# Reshaping a nanobody against a putative nucleotidyltransferase

The starting design was a 123-residue nanobody set against a putative nucleotidyltransferase from Pseudomonadota. Every structure and binding effect described here was computed, and none was measured.

Target: MTFDITTYHFYQKLIQLPFVEKIILFGSRANGTFRPKSDIDIAIFCPSADTYQWNEVLNIIEDADTLLSIDCINLNDLPSNSSLKATIEANGIVIYEKIKS

Starting nanobody: QVQLQESGGGLVQAGGSLRLSCTTSGLTGILTQMSWFRQAPGEEREFVGAIKLDDGRTDYADSVKGRFTISRDNAKNTFYLQMNSLKTEDTAVYYCAAIILDIERGGGYRRYWGQGTQVTVSS

Folding the sequences together gives this model.
């Protein structure tokens, strides 16, 4: 496998944000059906993030070190009955989880 | 399609007030947050404040707390930035930015920017 999201600078910047608790890769790159130009689909679990902090996440995504489109989802904002939320939780790959301090 | 238009900028003396407006149209998803940013020449764009649409919570940068207030006109899809006690360091182009949940792309968030309005505070 040649795709490793953890080598990207945007990933490294995201995991340094203290309010980011978990990052889940989903979509074609998680299930192995991706093409070289497929989007990067990530969901972020950040239940305490305020409006400034969510804008910091979007700043990192907009400046990312890739030409690929990044779909970034705030997992807390998805309804509990969302089919997307169910798919992310069932089939996504946890690529970061903050160690409880 | 998503369009944001700022207005209300201008020249004002220090200590004065201005009210900026941001009008939205062409929304293709759920507007979740409206933010204000500013940028002086040669500087990075700086967060000023935001209103979260689900509960009305507002947040402000420390540099403007107590002087700036964000509000919304529910009937007109218009958001305001009331700027009081203006200082020369508030001189910048002010932008509104909408964060829209784009249902079409599986719920991805997108941030859309207006063109900006100039605020100049003279001493």
């Amino acid at each position: 496998m040649t795709f490793d999201i953890t080598t990207y600078h945007f990933y490294q910047k995201l995991i340094q944000l203290p309010f980011v608790e978990k990052i889940i890769l989903f979509g074609s790159r998680a299930n192995g059906t991706f093409r070289p130009k497929s989007d990067i689909d990530i969901a972020i679990f950040c239940p305490s993030a305020d409006t400034y902090q969510w804008n910091e996440v979007l700043n990192i995504i907009e400046d990312a070190d890739t030409l690929l489109s990044i779909d970034c989802i705030n997992l807390n904002d998805l309804p509990s009955n969302s089919s997307l939320k169910a798919t992310i939780e069932a089939n996504g790959i946890v690529i970061y989880e903050k160690i409880k301090s | 399609q998503v369009q944001l238009q700022e207005s209300g900028g201008g020249l004002v003396q220090a200590g004065g007030s201005l009210r900026l407006s941001c009008t939205t149209s062409g929304l293709t998803g759920i507007l979740t947050q409206m933010s204000w940013f500013r940028q002086a020449p040669g500087e990075e764009r700086e967060f000023v404040g935001a209103i979260k649409l689900d509960d009305g919570r507002t947040d402000y940068a420390d540099s403007v707390k107590g002087r700036f207030t964000i509000s919304r006109d529910n009937a007109k899809n218009t958001f305001y930035l009331q700027m009081n006690s203006l200082k020369t360091e508030d001189t910048a182009v002010y932008y509104c930015a909408a964060i829209i949940l784009d249902i079409e792309r599986g719920g991805g968030y997108r941030r859309y920017w207006g063109q900006g309005t100039q605020v100049t505070v003279s001493s």

Residues are numbered sequentially along each chain, with no antibody numbering scheme, and swaps always refer to the binder.

The nanobody sat along a target helix running from T51 to E62. Binder Q33, A50, K52 and D59 gathered around target T51, framework residues F47 and F37 rested on target Y52 and N55, and binder S35 hydrogen-bonded to N55. From CDR3, I99 covered target W54 and L58, R111 reached along the helix, and Y109 met the target strand spanning D71 to N74. Binder R105 and R110 formed salt bridges with target D71. This design was the first lead, and each candidate was built on and compared with the current lead.

1. The first candidate combined R57Y in CDR2 with R111N in CDR3. R57 only grazed target D50, while R111 hydrogen-bonded to target N55 and N59, lay against L58 and formed a salt bridge with E62. The way I see it, the pair was a large predicted loss for binding. No reliable pose emerged. Asparagine lacks arginine's reach and charge, making R111N the likelier cause, though neither swap was tested alone.

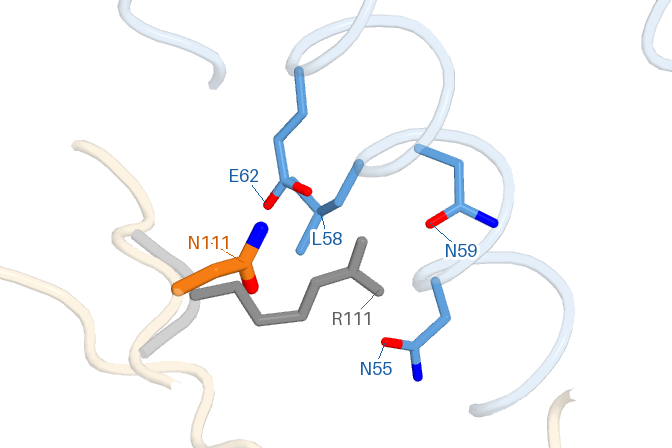
R111N overlaid on the earlier pose near target N55, L58, N59 and E62, with the old side chain gray, the new one orange and target residues blue. In every panel, a dashed line is a polar contact in that particular model; the description keeps to bonds found in a majority of the models.

2. G106A added a methyl group to a CDR3 glycine that brushed target I73 and L84. It left the nanobody an equally good binder in the prediction, and the lead was unchanged. The alanine made only glancing contact with target D41, D71 and L84, apparently too little to matter.

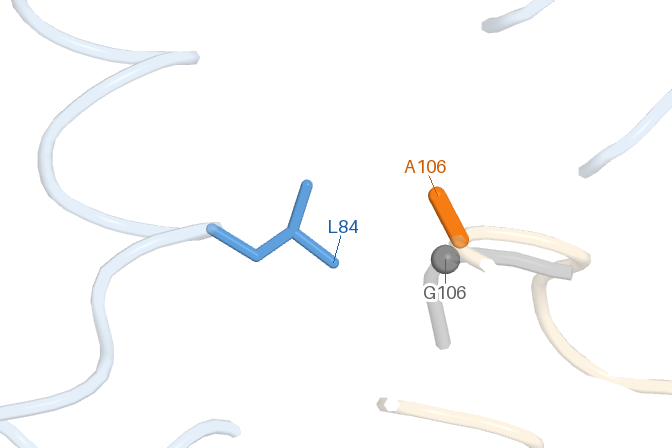
G106A beside target L84.

3. Next came K52V in CDR2 and Y109N in CDR3. K52 lay against target T51. Y109 packed on target W54, I73 and N74, paired backbones with C72 and hydrogen-bonded to D77. The prediction flagged an affinity gain, and both swaps entered the lead. V52 hardly reached T51. N109 kept the W54, C72 and D77 contacts and added a hydrogen bond to the N74 backbone. Binder L101 settled on target D77, I99 left W54, and D59 eased away from the like-charged target D50. A compact amide may suit the strand edge, but the credit cannot be divided between the swaps.

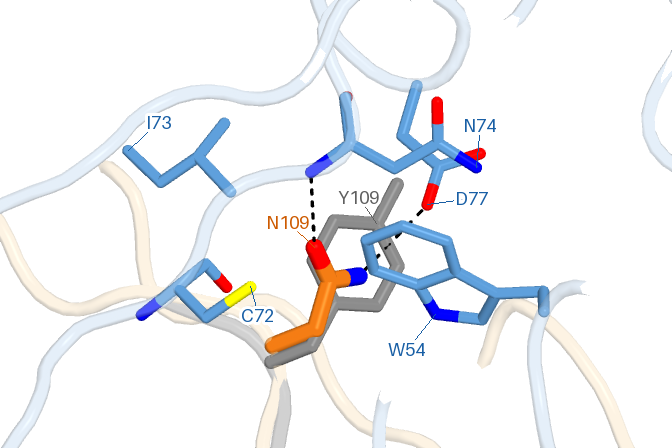
Y109N among target W54, C72, I73, N74 and D77.

4. N109S shortened the asparagine that touched target W54, C72, N74 and D77. With it installed, the nanobody was predicted to be an equivalent binder, and N109 stayed. Serine kept the backbone pairing and added a hydrogen bond to the C72 backbone, but gave up the other contacts. The backbone pairing may be what matters most here.

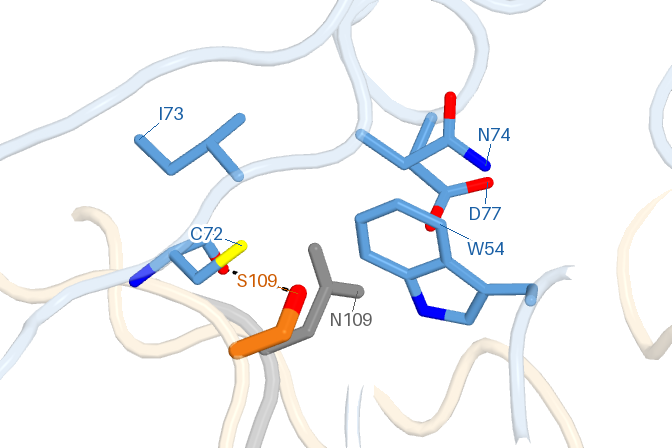
N109S with target W54, C72, I73, N74 and D77.

5. This candidate paired I99K with N109Y, both in CDR3. I99 rested on target L58, and N109 held the target strand, W54 and D77. I read the prediction as a heavy loss for binding, with no dependable pose. Tyrosine had fitted at 109 in the starting design, so suspicion fell on the lysine, which would bring a charge to a hydrophobic patch.

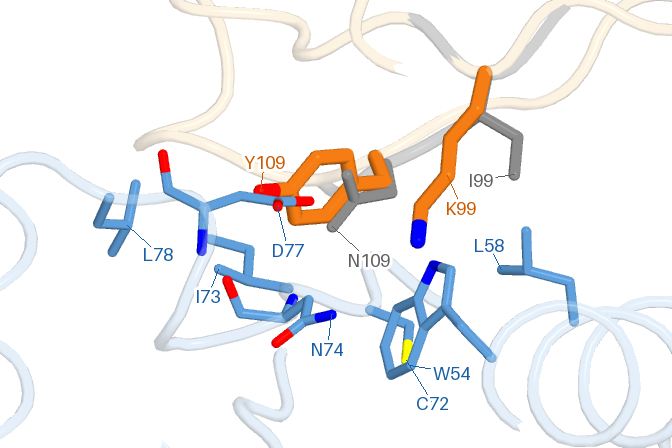
N109Y and I99K overlaid on the earlier pose, with target W54, L58, C72, I73, N74, D77 and L78.

6. A50T and G107F enlarged two small residues. A50 in CDR2 packed against target T51, and G107 in CDR3 skimmed target D71 and I73. The pair left the nanobody a far weaker predicted binder that could not be placed with confidence. A branched threonine might crowd T51, although this candidate could not separate that from the effect of the new ring.

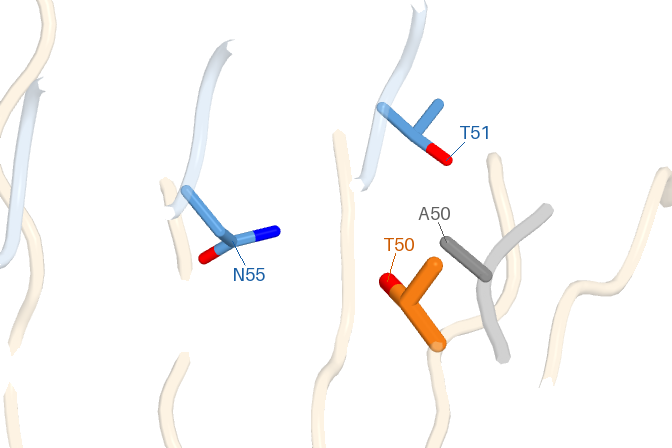
A50T near target T51 and N55.

7. A50R came with I103Q in CDR3. The alanine sat against target T51, and I103 just reached target L78. The flag here was a large predicted drop in affinity, and no trustworthy pose was found. Arginine was probably too long for the alanine's space, though the polar glutamine may have contributed.

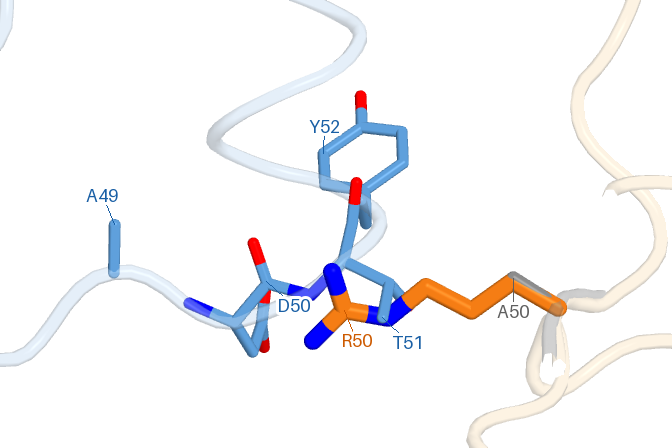
A50R overlaid on the earlier pose beside target A49, D50, T51 and Y52.

8. A50S and G108S introduced serines at the contact with target T51 and at a CDR3 glycine lying lightly along target D71, C72 and I73. With both in place, the nanobody was modelled as an inferior binder. S50 hydrogen-bonded to T51 and S108 to D71, but binder Q33 lost its hydrogen bond to target N55, F47 lost contact with T51, and D59 moved back near target D50. The new bonds apparently did not repay the disturbance around them.

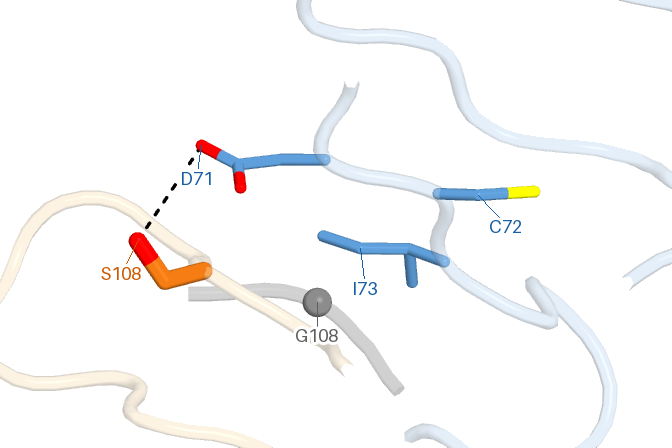
G108S along target D71, C72 and I73.

9. D59M in CDR2 was tried with G108Y. D59 hydrogen-bonded to both the backbone and side chain of target T51, while G108 bordered the target strand. To my eye, this was a major loss for predicted binding, and the pose became uncertain. Methionine cannot reproduce those hydrogen bonds and tyrosine may crowd the strand, so either could have been responsible.

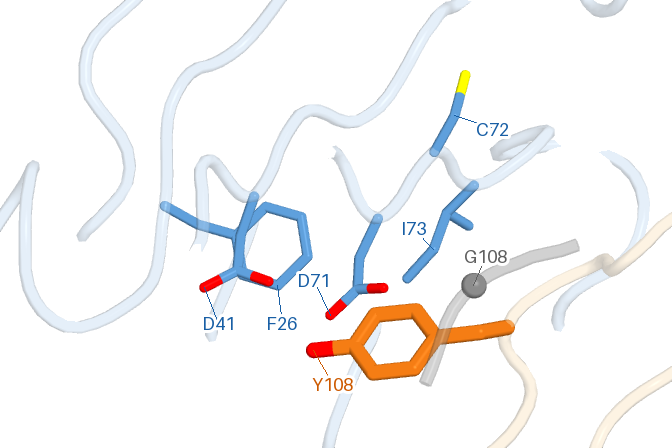
G108Y with target F26, D41, D71, C72 and I73.

10. T32R changed a CDR1 residue at the fringe of target D77, and I99L changed the isoleucine on target L58. Together they made the nanobody a much weaker binder in the model, with no credible pose. An arginine near an aspartate sounds attractive and leucine seems conservative, but leucine branches differently and arginine needs room. The cause remained unresolved.

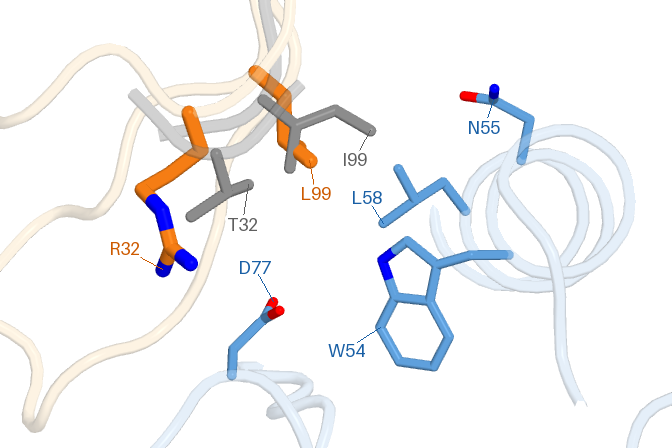
I99L and T32R with target W54, N55, L58 and D77.

11. I99E alone put an acid in place of the isoleucine packed on target L58. It was flagged for a predicted loss of affinity. The glutamate still touched L58, and it packed on and hydrogen-bonded to target W54. However, it lay close to the negative target D77, and binder S35 lost its hydrogen bond to target N55. Charge repulsion plausibly outweighed the added contacts.

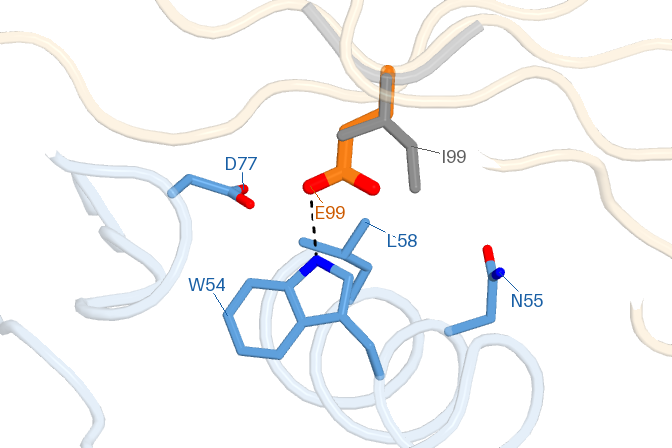
I99E among target W54, N55, L58 and D77.

12. V52T and G107Y altered two peripheral positions, with V52 grazing target T51 and G107 grazing target D71 and I73. With these installed, the nanobody was predicted to be a superior binder, and it became the current lead. T52 and Y107 themselves scarcely met the target. Binder I103 now packed on target L84, while S35 lost its bond to N55. A shift in CDR3 may have helped, but the contacts do not clearly explain the gain. The tolerated ring at 107 also pointed toward A50T as the trouble in candidate 6.

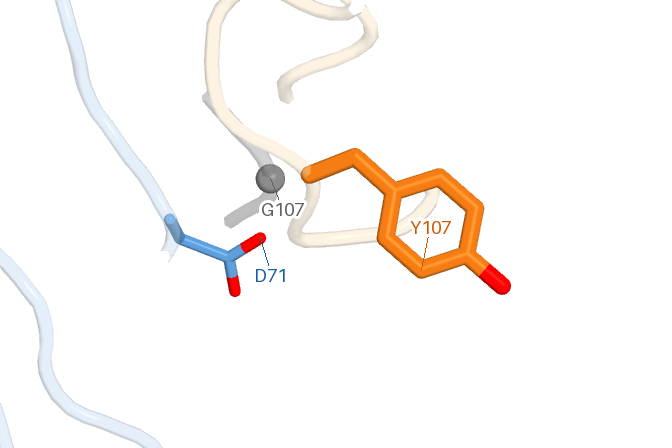
G107Y near target D71.

13. R57S was combined with I99L. R57 made faint contact with target D50 and T51, and I99 still lay on target L58. As I see it, the prediction was a steep loss for binding, without a convincing pose. Leucine at 99 had now fared badly with two different partners, suggesting that shape mattered there, although removing a positive charge near D50 could also have hurt.

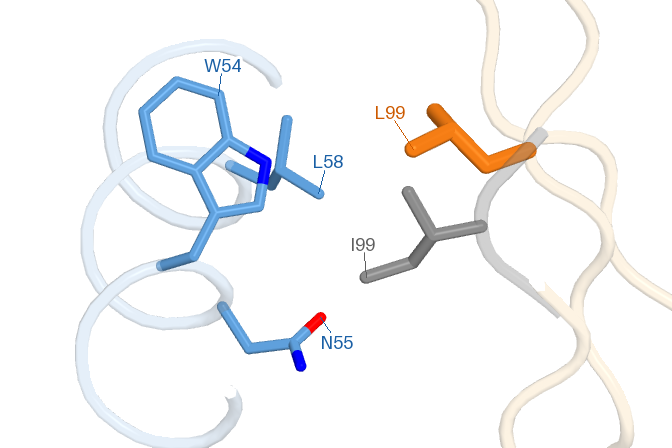
I99L beside target W54, N55 and L58.

14. Here I99L, at the contact with target L58, accompanied G108M, at the glycine alongside target D71 to I73. The swaps left a far weaker predicted binder with no settled pose. Both positions had been changed in earlier losing candidates, so this one could not tell a poorly fitting leucine from a crowded strand.

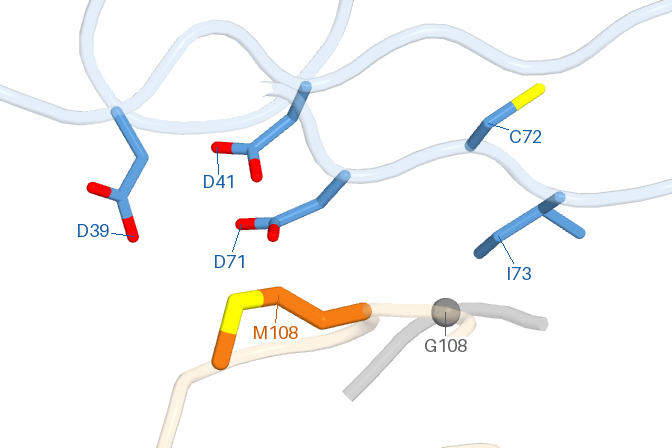
G108M with target D39, D41, D71, C72 and I73.

15. L101F and R111H put rings into CDR3. L101 packed on target D77, and R111 spanned target N55, L58, N59 and E62. The prediction flagged a sharp fall in affinity and offered no reliable pose. Histidine is shorter than arginine and mostly neutral, so it probably could not keep the salt bridge to E62. The bulkier phenylalanine may have added to the cost.

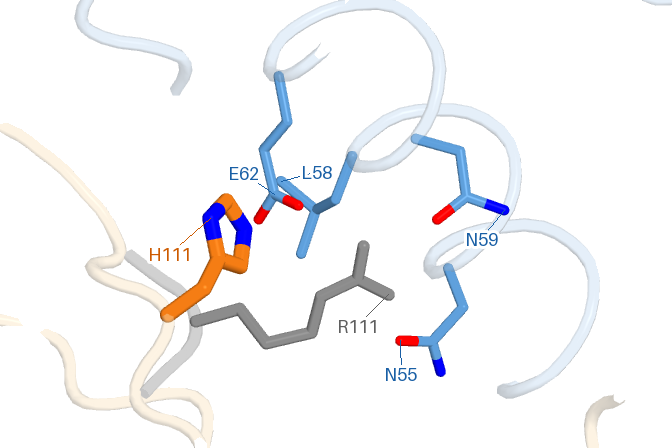
R111H overlaid on the earlier pose with target N55, L58, N59 and E62.

16. S35N lengthened a CDR1 serine that by now only brushed target N55. With it installed, the nanobody was expected to be a better binder, and the swap joined the lead. N35 hydrogen-bonded to N55, while binder Q33 moved its own hydrogen bond from N55 to the backbone of target T51. The longer amide likely bridged a gap that serine spanned only intermittently across these designs.

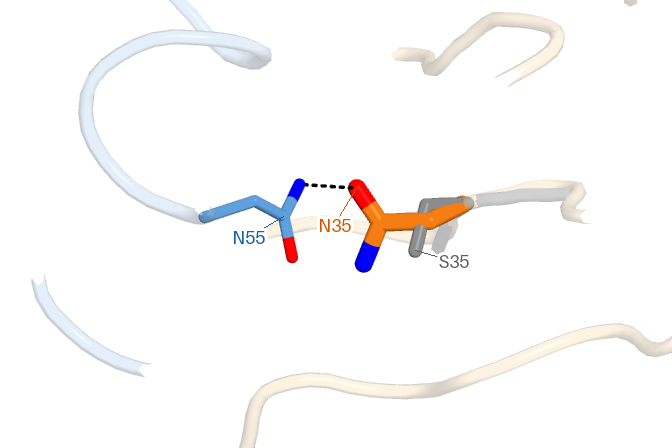
S35N facing target N55.

17. A50I alone enlarged the alanine against target T51. I count it as a large predicted loss for binding, since the nanobody fell far behind and had no dependable pose. This isolated position 50. Along with the threonine, arginine and serine candidates, it suggested a tight space best filled by a methyl group.

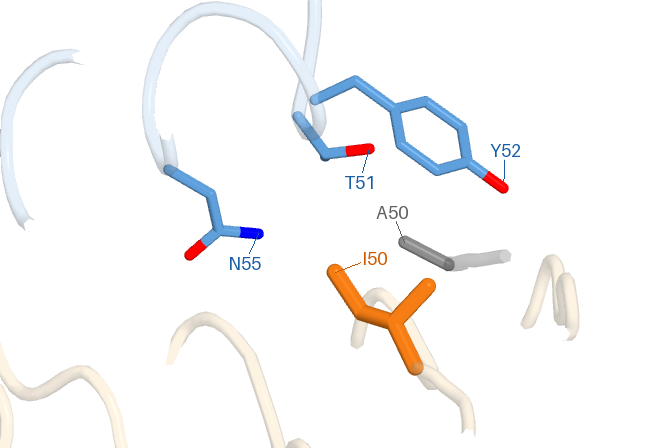
A50I near target T51, Y52 and N55.

18. G106I was paired with R111Y. G106 lightly touched target D71, and R111 retained its contacts from target N55 to E62. The pair left the nanobody a much poorer binder by prediction, and its position was uncertain. Tyrosine cannot form the salt bridge, and every candidate lacking R111 had fared badly. Still, the harmless alanine at 106 did not establish that isoleucine would fit.

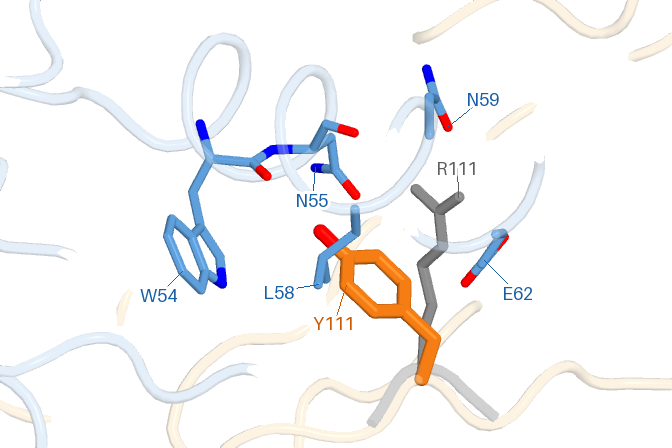
R111Y overlaid on the earlier pose with target W54, N55, L58, N59 and E62.

19. T32A and Y107F each removed a hydroxyl, with T32A also losing a methyl. T32 packed on target D77, and Y107 skimmed target D71. This candidate drew a flag for lower predicted affinity and was not kept. A32 barely reached D77, and F107 remained peripheral. Binder I30, I99 and L101 gained packing on target P79, W54 and L78, respectively. The weakened D77 contact may have mattered more, but neither swap was isolated.

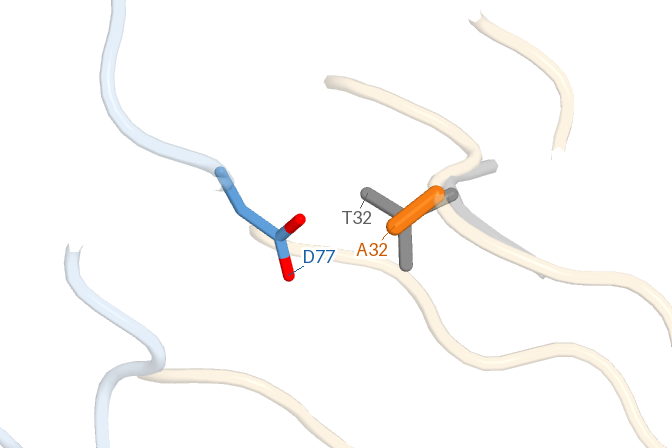
T32A beside target D77.

The best design overall was candidate 16, which differed from the start by S35N, K52T, G107Y and Y109N. It was predicted to bind far better than the starting nanobody, with a confidently modelled interface.

Final nanobody: QVQLQESGGGLVQAGGSLRLSCTTSGLTGILTQMNWFRQAPGEEREFVGAITLDDGRTDYADSVKGRFTISRDNAKNTFYLQMNSLKTEDTAVYYCAAIILDIERGYGNRRYWGQGTQVTVSS

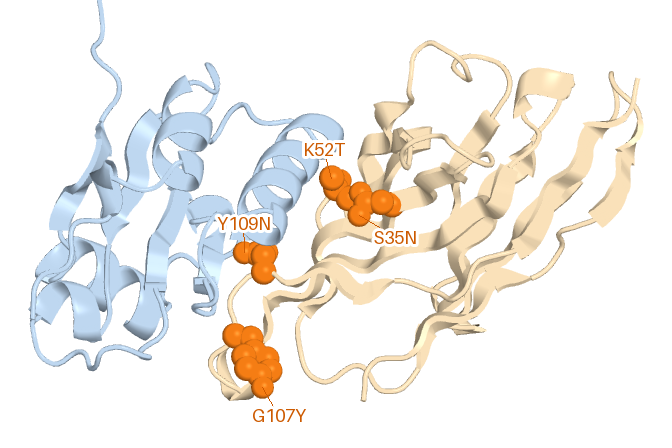
The final complex, with the target pale blue, the binder pale orange and side chains that differ from the start as orange spheres.

Along the target helix, the predictions favored a close fit. Target T51 was best served by a small alanine at binder position 50, with Q33 and D59 supplying hydrogen bonds. Target N55 suited an asparagine at 35, while F37 and F47 provided aromatic packing on N55 and Y52. Target L58 favored isoleucine at 99, and the stretch from N55 to E62 favored the long, positive R111, although that arginine was only ever replaced alongside another swap.

At the target strand, the predictions favored glycine at binder 108 and backbone pairing with target C72 through position 109, where asparagine and serine did about equally well. Binder T32 and L101 covered target D77, and I103 supplied hydrophobic contact with target L78 and L84. Position 107 had room for a ring.

The clearest things to avoid were bulk at binder 50 and an acid at 99. Paired swaps also argued against lysine or leucine at 99, side chains at 108 and giving up R111. Extra contacts alone were a poor guide, since several candidates gained them and still lost predicted affinity.